Our target was a bacterial protein containing a DUF192 domain. The site on it brought together a hydrophobic helix near the N-terminus, a second helical stretch, and loops bearing aromatic and charged side chains.

Here is the target's sequence: MNFFQTFLLLWLVGPLLQAGGLAKLTIGDHALVVELATEPQEQVNGLMNRASLNADHGMLFIFPQPKQAYFWMHNTSIPLDVAFLDPDGTILEILPLVPFEEKRVVSKSSQVAYAIETNRDWFASRNIKAGDQVKGLPRN

And here is the helical, 73-residue minibinder we started from: SDSVFEELLDSKNPEVLMLTMYFDLVIDRMPEPEKMKKEADKLLKEKRKKYGDNPTVEQVAEVFEEVYEKYKQ

Every structure and every effect on binding came from computation, and nothing was measured.

At the start, the binder's helix 2 ran across the site, helix 1 reached the target's Y70 and R104, and helix 4 lay by the target's N-terminus. A script chose the changes, making each on the best design so far, which I'll call the running best. Every change was to the binder.

The first mutant changed M to E at position 21, in helix 2, where the methionine rested against the target's Y70 and W72. This was predicted to destabilize the complex severely. The binder could no longer be placed with confidence, so I can't tell you what the glutamate touched. Presumably, burying a charge against those aromatic rings was costly.

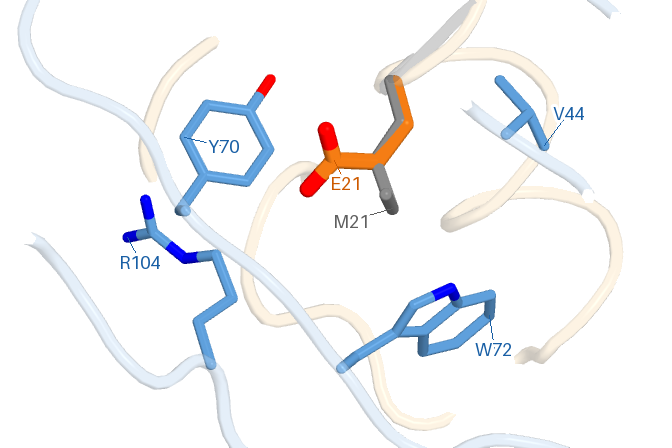
M to E at position 21, laid onto the earlier design's pose near target Y70 and W72, with the old side chain gray, the new one orange and target residues blue. These views use one predicted model apiece and draw its polar contacts as dashes; the text follows the consensus of the predictions, so the two can differ.

Next came E to D at position 65, in helix 4. The glutamate touched the target's N2 and F3 and hydrogen-bonded to the backbone of F3 and F4. The change was predicted to be beneficial, and this mutant became the running best. Aspartate kept those bonds, lay against N2 and F4, and added bonds to both the backbone and side chain of Q5. The first turn of a helix has unpaired NH groups, and the shorter acid probably capped them more neatly.

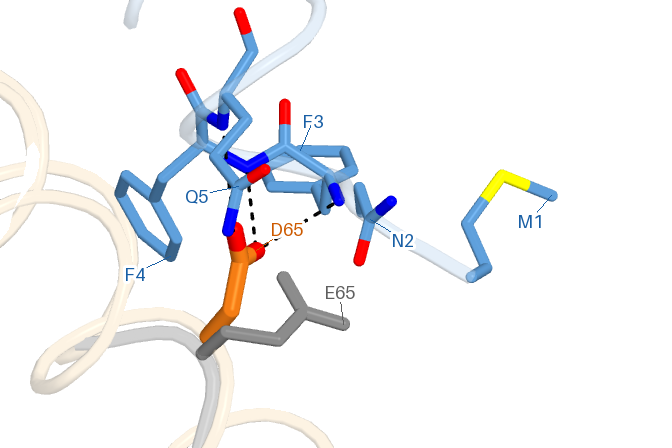
E to D at position 65, beside target N2, F3, F4 and Q5.

That same aspartate, with its bonds to the target's F3, F4 and Q5, was then replaced: D to T at position 65. The prediction was deleterious, so aspartate stayed. Threonine made no lasting contact with the target, and the binder's V26 lost touch with F3 and F4. A short, uncharged side chain likely could not provide the same cap.

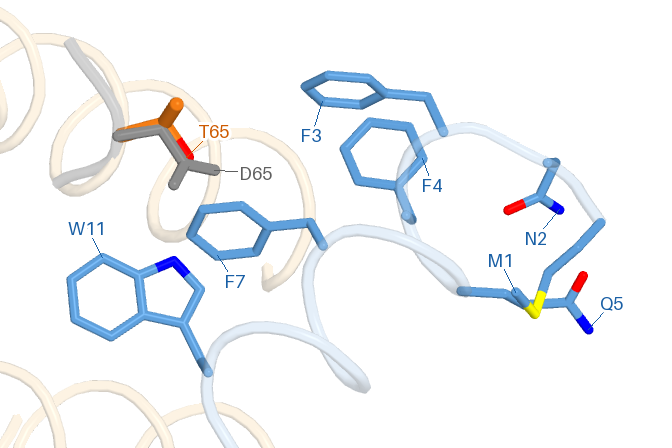
D to T at position 65, with target M1 through Q5, F7 and W11.

Back in helix 2, we had D to E at position 24, where aspartate leaned on the target's Y70. This was predicted to be neutral and was not carried forward. Glutamate only grazed Y70, which suggests that, with the charge preserved, a snug fit there mattered little.

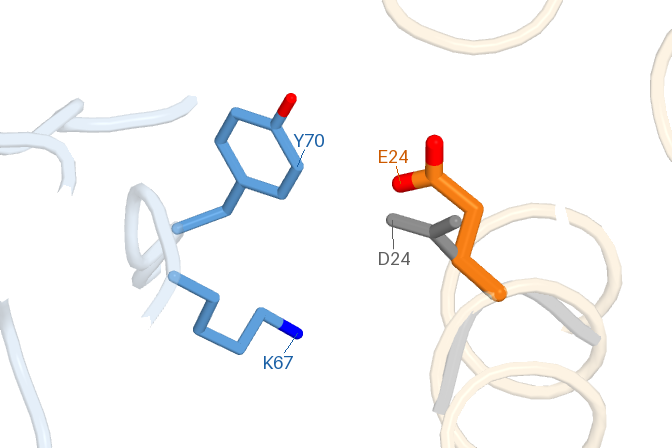
D to E at position 24, near target K67 and Y70.

What about R to Y at position 29? At the end of helix 2, arginine hydrogen-bonded to the target's Q43 and the backbone of T38, and lay against P40 and P64. The predicted effect was neutral, leaving the running best as it was. Tyrosine kept all of that except the Q43 bond, so the positive charge appeared dispensable.

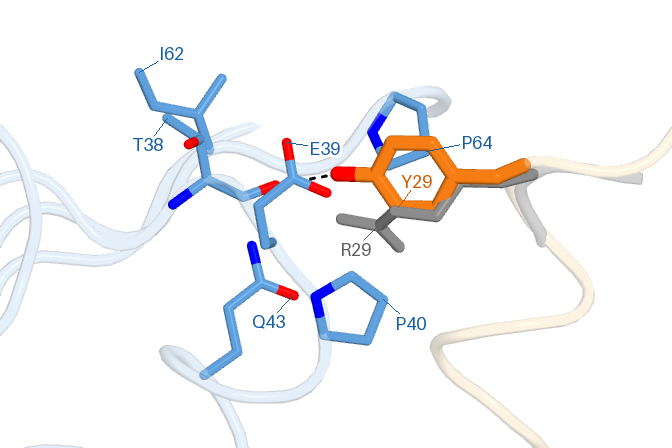
R to Y at position 29, among target T38, P40, Q43 and P64.

The following mutant carried L to M at position 19, a helix 2 residue in contact with the target's F4. It was predicted neither to stabilize nor to destabilize the complex, and leucine stayed. Methionine reached both F4 and L8, while the binder's M18 lost L8, so the gain and loss may have offset each other.

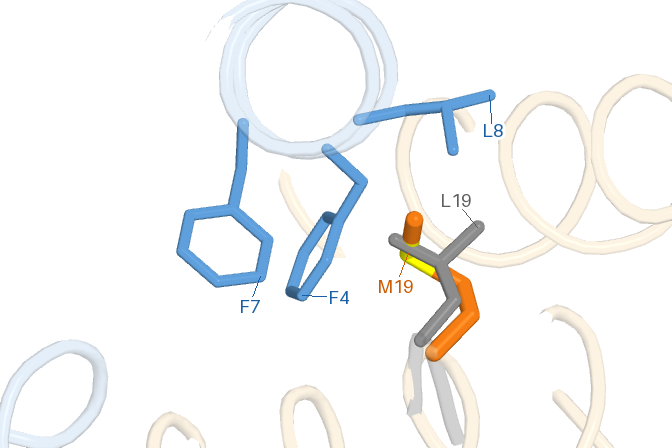
L to M at position 19, facing target F4, F7 and L8.

Then came R to N at position 29, again replacing the arginine that met the target's T38, P40, Q43 and P64. This was predicted to be neutral and was set aside. Asparagine merely brushed the prolines, while the binder's L25 picked up Q43. Apparently, arginine's contacts contributed little on balance.

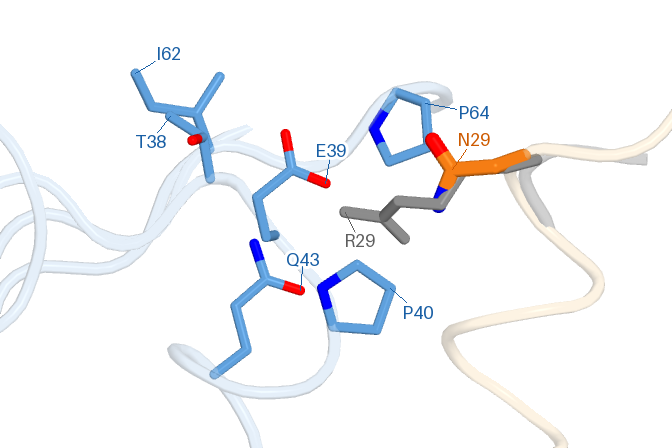
R to N at position 29, with target T38, P40, Q43 and P64.

With D to V at position 24, the acid beside the target's Y70 gave way to a branched hydrophobic residue. That was predicted to destabilize the complex, and aspartate remained. Valine had only a glancing contact with the target's K67, and the binder's M18 and Y22 both lost the target's V44. Removing a negative charge near that lysine may have been the cost.

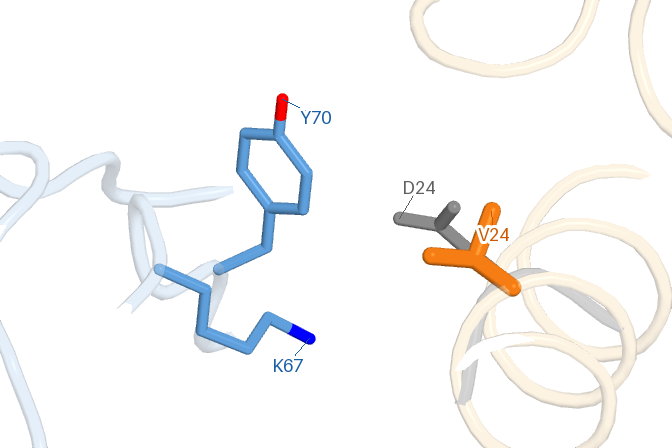
D to V at position 24, beside target K67 and Y70.

One helical turn along was D to E at position 28. Here aspartate formed a salt bridge with the target's K67, and its backbone hydrogen-bonded to Q65. The prediction was neutral, so the running best stood. Glutamate kept the salt bridge and lay along K67, perhaps making up for the Q65 bond that it lost.

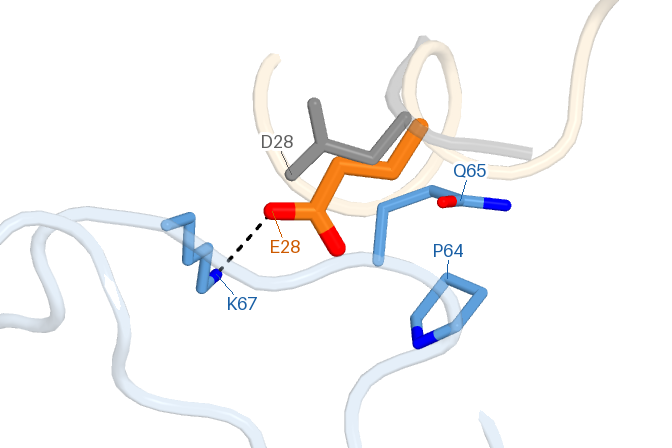
D to E at position 28, near target P64, Q65 and K67.

Now consider D to N at position 24, which swapped the acid touching the target's Y70 for an amide of similar size. It was predicted to be deleterious and was dropped. Asparagine scarcely reached Y70, and the binder's M18 and Y22 again lost the target's V44. With glutamate tolerated, but neither valine nor asparagine, the simplest inference is that charge mattered here more than shape.

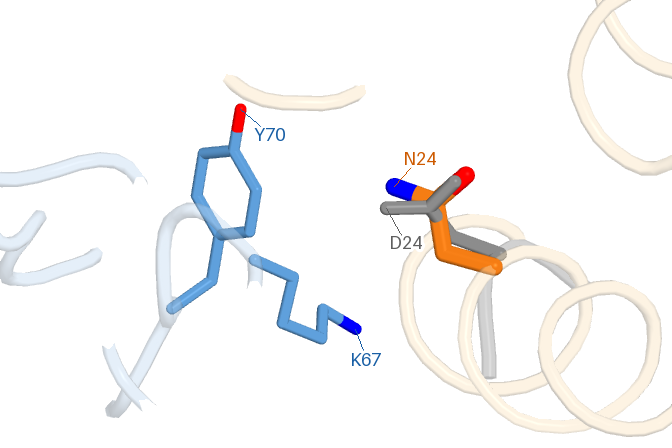
D to N at position 24, with target K67 and Y70.

The next change was M to F at position 18. This helix 2 methionine nestled among the target's F7, L8, W11, V44 and W72. The mutant was predicted to be strongly deleterious, and methionine was retained. Phenylalanine touched much the same residues, trading L8 for M48, so the contacts alone don't explain the result. Possibly a rigid ring fitted poorly where a flexible chain could adapt.

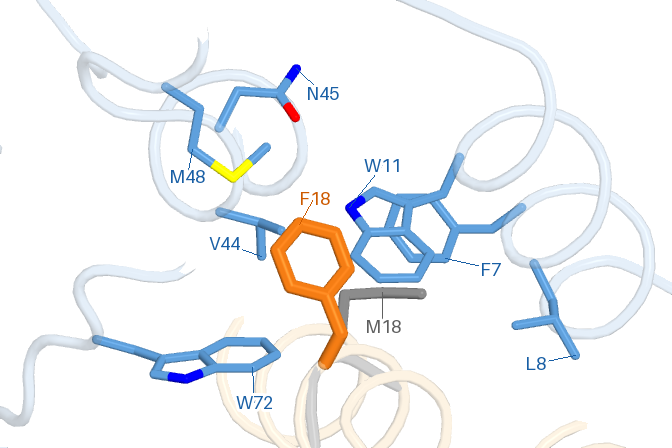
M to F at position 18, among target F7, L8, W11, V44, M48 and W72.

Over in helix 4, F to Y at position 64 added a hydroxyl to a ring that touched the target's F4. Its effect was predicted to be neutral, and it was not kept. Tyrosine still met F4, which suggests that either ring could serve.

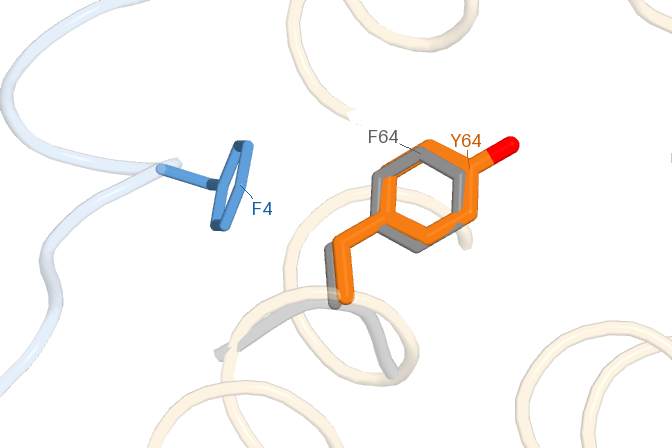
F to Y at position 64, next to target F4.

Another mutant had L to W at position 19, replacing the leucine that sat against the target's F4. This was predicted to destabilize the complex greatly, so leucine remained. Tryptophan touched the target's F3, F4 and F7, but the binder's Y22 lost F4, its M18 lost L8, and its E15 lost L12. Since the slimmer methionine was tolerated, the bulky ring probably disturbed its neighbours' fit.

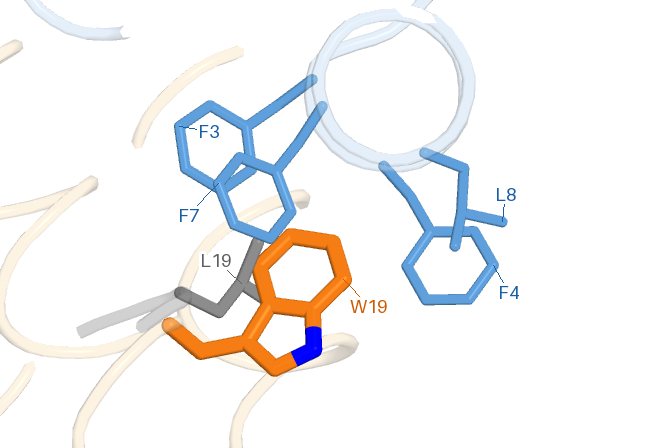
L to W at position 19, with target F3, F4, F7 and L8.

Near the beginning of helix 2 came P to Y at position 14, where proline contacted the target's W72 and H74. The change was predicted to be deleterious and was discarded. Tyrosine held on to H74 but lost W72. Proline often suits the first turn of a helix, and its compact ring may also have fitted better against the tryptophan.

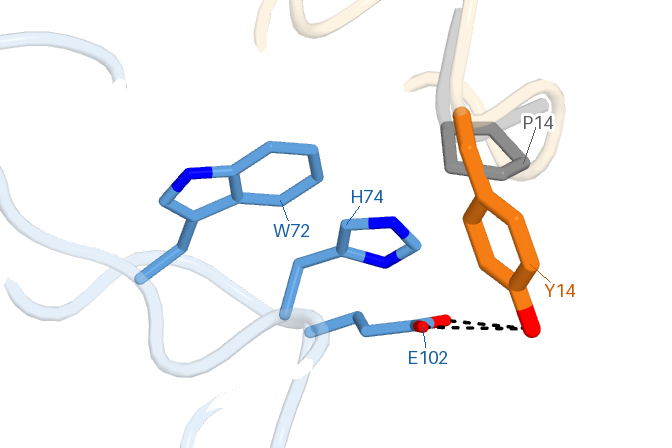
P to Y at position 14, near target W72, H74 and E102.

Then we had D to Y at position 28, replacing the aspartate that paired with the target's K67 and bonded through its backbone to Q65. This was predicted to stabilize the complex, and it joined D65 in the running best. Tyrosine gave up the salt bridge, but rested against K67 and kept the Q65 bond. The binder's M30 also gained a backbone bond to Q65, and its L25 reached Q43, although its R29 lost the bond to Q43. Unlike either acid, tyrosine combined packing against the lysine with backbone bonding, which may explain the gain.

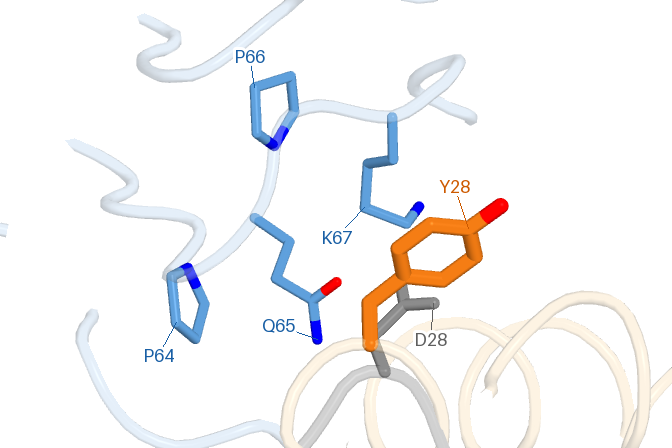
D to Y at position 28, alongside target P64, Q65, P66 and K67.

On that background, V to I at position 16 enlarged a helix 2 residue that had no consistent contact with the target. The prediction was neutral, and valine stayed. Isoleucine did not engage the target either, presumably why the extra carbon made little difference.

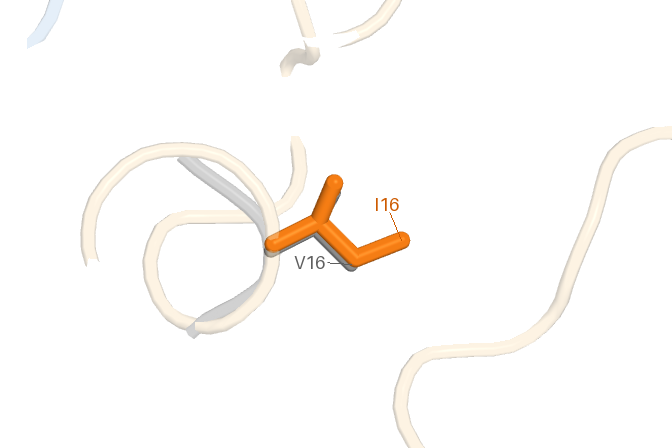
V to I at position 16, with no target residue close enough to be drawn.

In the loop after helix 2 came M to T at position 30, where the methionine's backbone hydrogen-bonded to the target's Q65. This mutant was predicted to be beneficial and became the running best. Threonine made the same bond, so the local contacts offer no explanation. Farther off, the binder's D10 and L17 settled against the target's R104 and its P14 reached E102, while some contacts disappeared, including that of binder M18 with target L8. The loop change may have subtly altered how the binder sat.

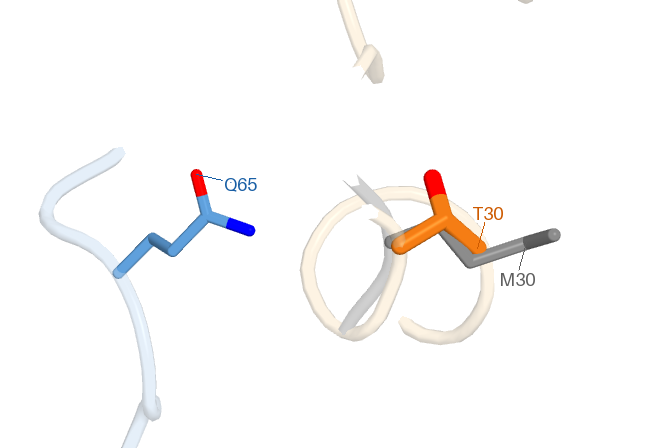
M to T at position 30, beside target Q65.

M to F at position 18 was then made on this running best, in which methionine touched the target's F7, W11, V44 and W72. It was predicted to destabilize the complex severely and was rejected. Phenylalanine kept those partners and added M48, while the binder's D10, L17 and P14 lost their recently gained contacts. Similar outcomes on both backgrounds suggest that the ring's shape suited this pocket poorly.

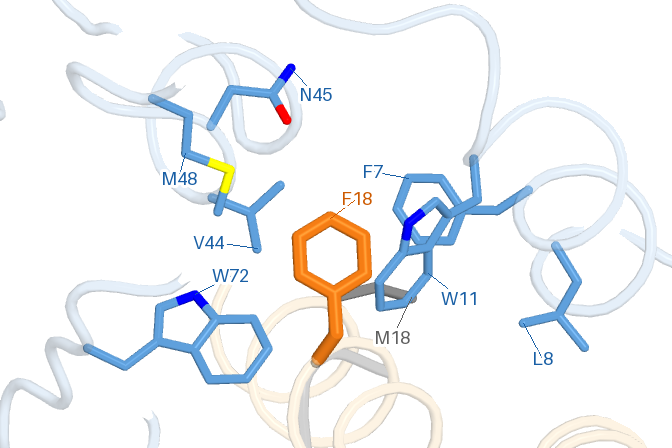
M to F at position 18, surrounded by target F7, W11, V44, M48 and W72.

The best design overall therefore carried E to D at position 65, D to Y at position 28 and M to T at position 30. Together, these were predicted to stabilize the complex greatly relative to the start, and the interface was modelled with confidence.

Here is its sequence: SDSVFEELLDSKNPEVLMLTMYFDLVIYRTPEPEKMKKEADKLLKEKRKKYGDNPTVEQVAEVFDEVYEKYKQ

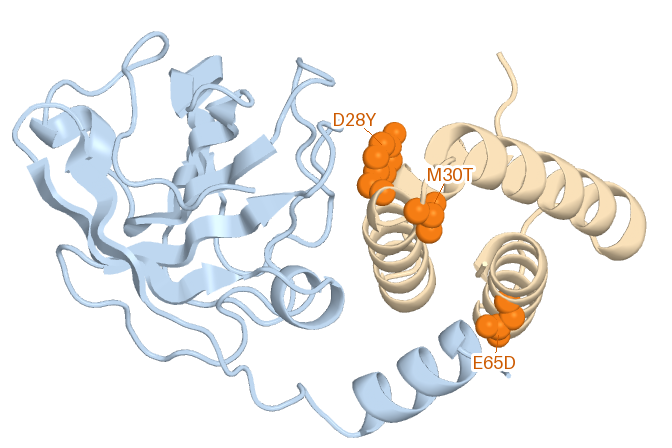
The whole final complex, with the target pale blue, the binder pale orange and the side chains that differ from the start as orange spheres.

So what did this target want from a binder? The predictions favored a hydrophobic face on helix 2, with flexible M18 among the target's F7, W11, V44 and W72, M21 against Y70 and W72, compact P14 beside W72, and leucine or methionine at position 19 against F4. The binder's Y22 also lay at the heart of this interface, though it was never varied.

Around that core, they favored aspartate at binder position 65 to cap the target's N-terminal helix, and an acid at position 24, which formed a salt bridge with the target's K67 in the final model. Tyrosine at position 28 and threonine at position 30 were preferred along the target's Q65 loop, while binder positions 16, 29 and 64 tolerated what was tried.

As for what to avoid, the predictions argued against removing the charge at position 24, or placing threonine at 65 or tyrosine at 14. They argued most strongly against glutamate at 21, phenylalanine at 18 and tryptophan at 19, even where a larger ring touched more of the target.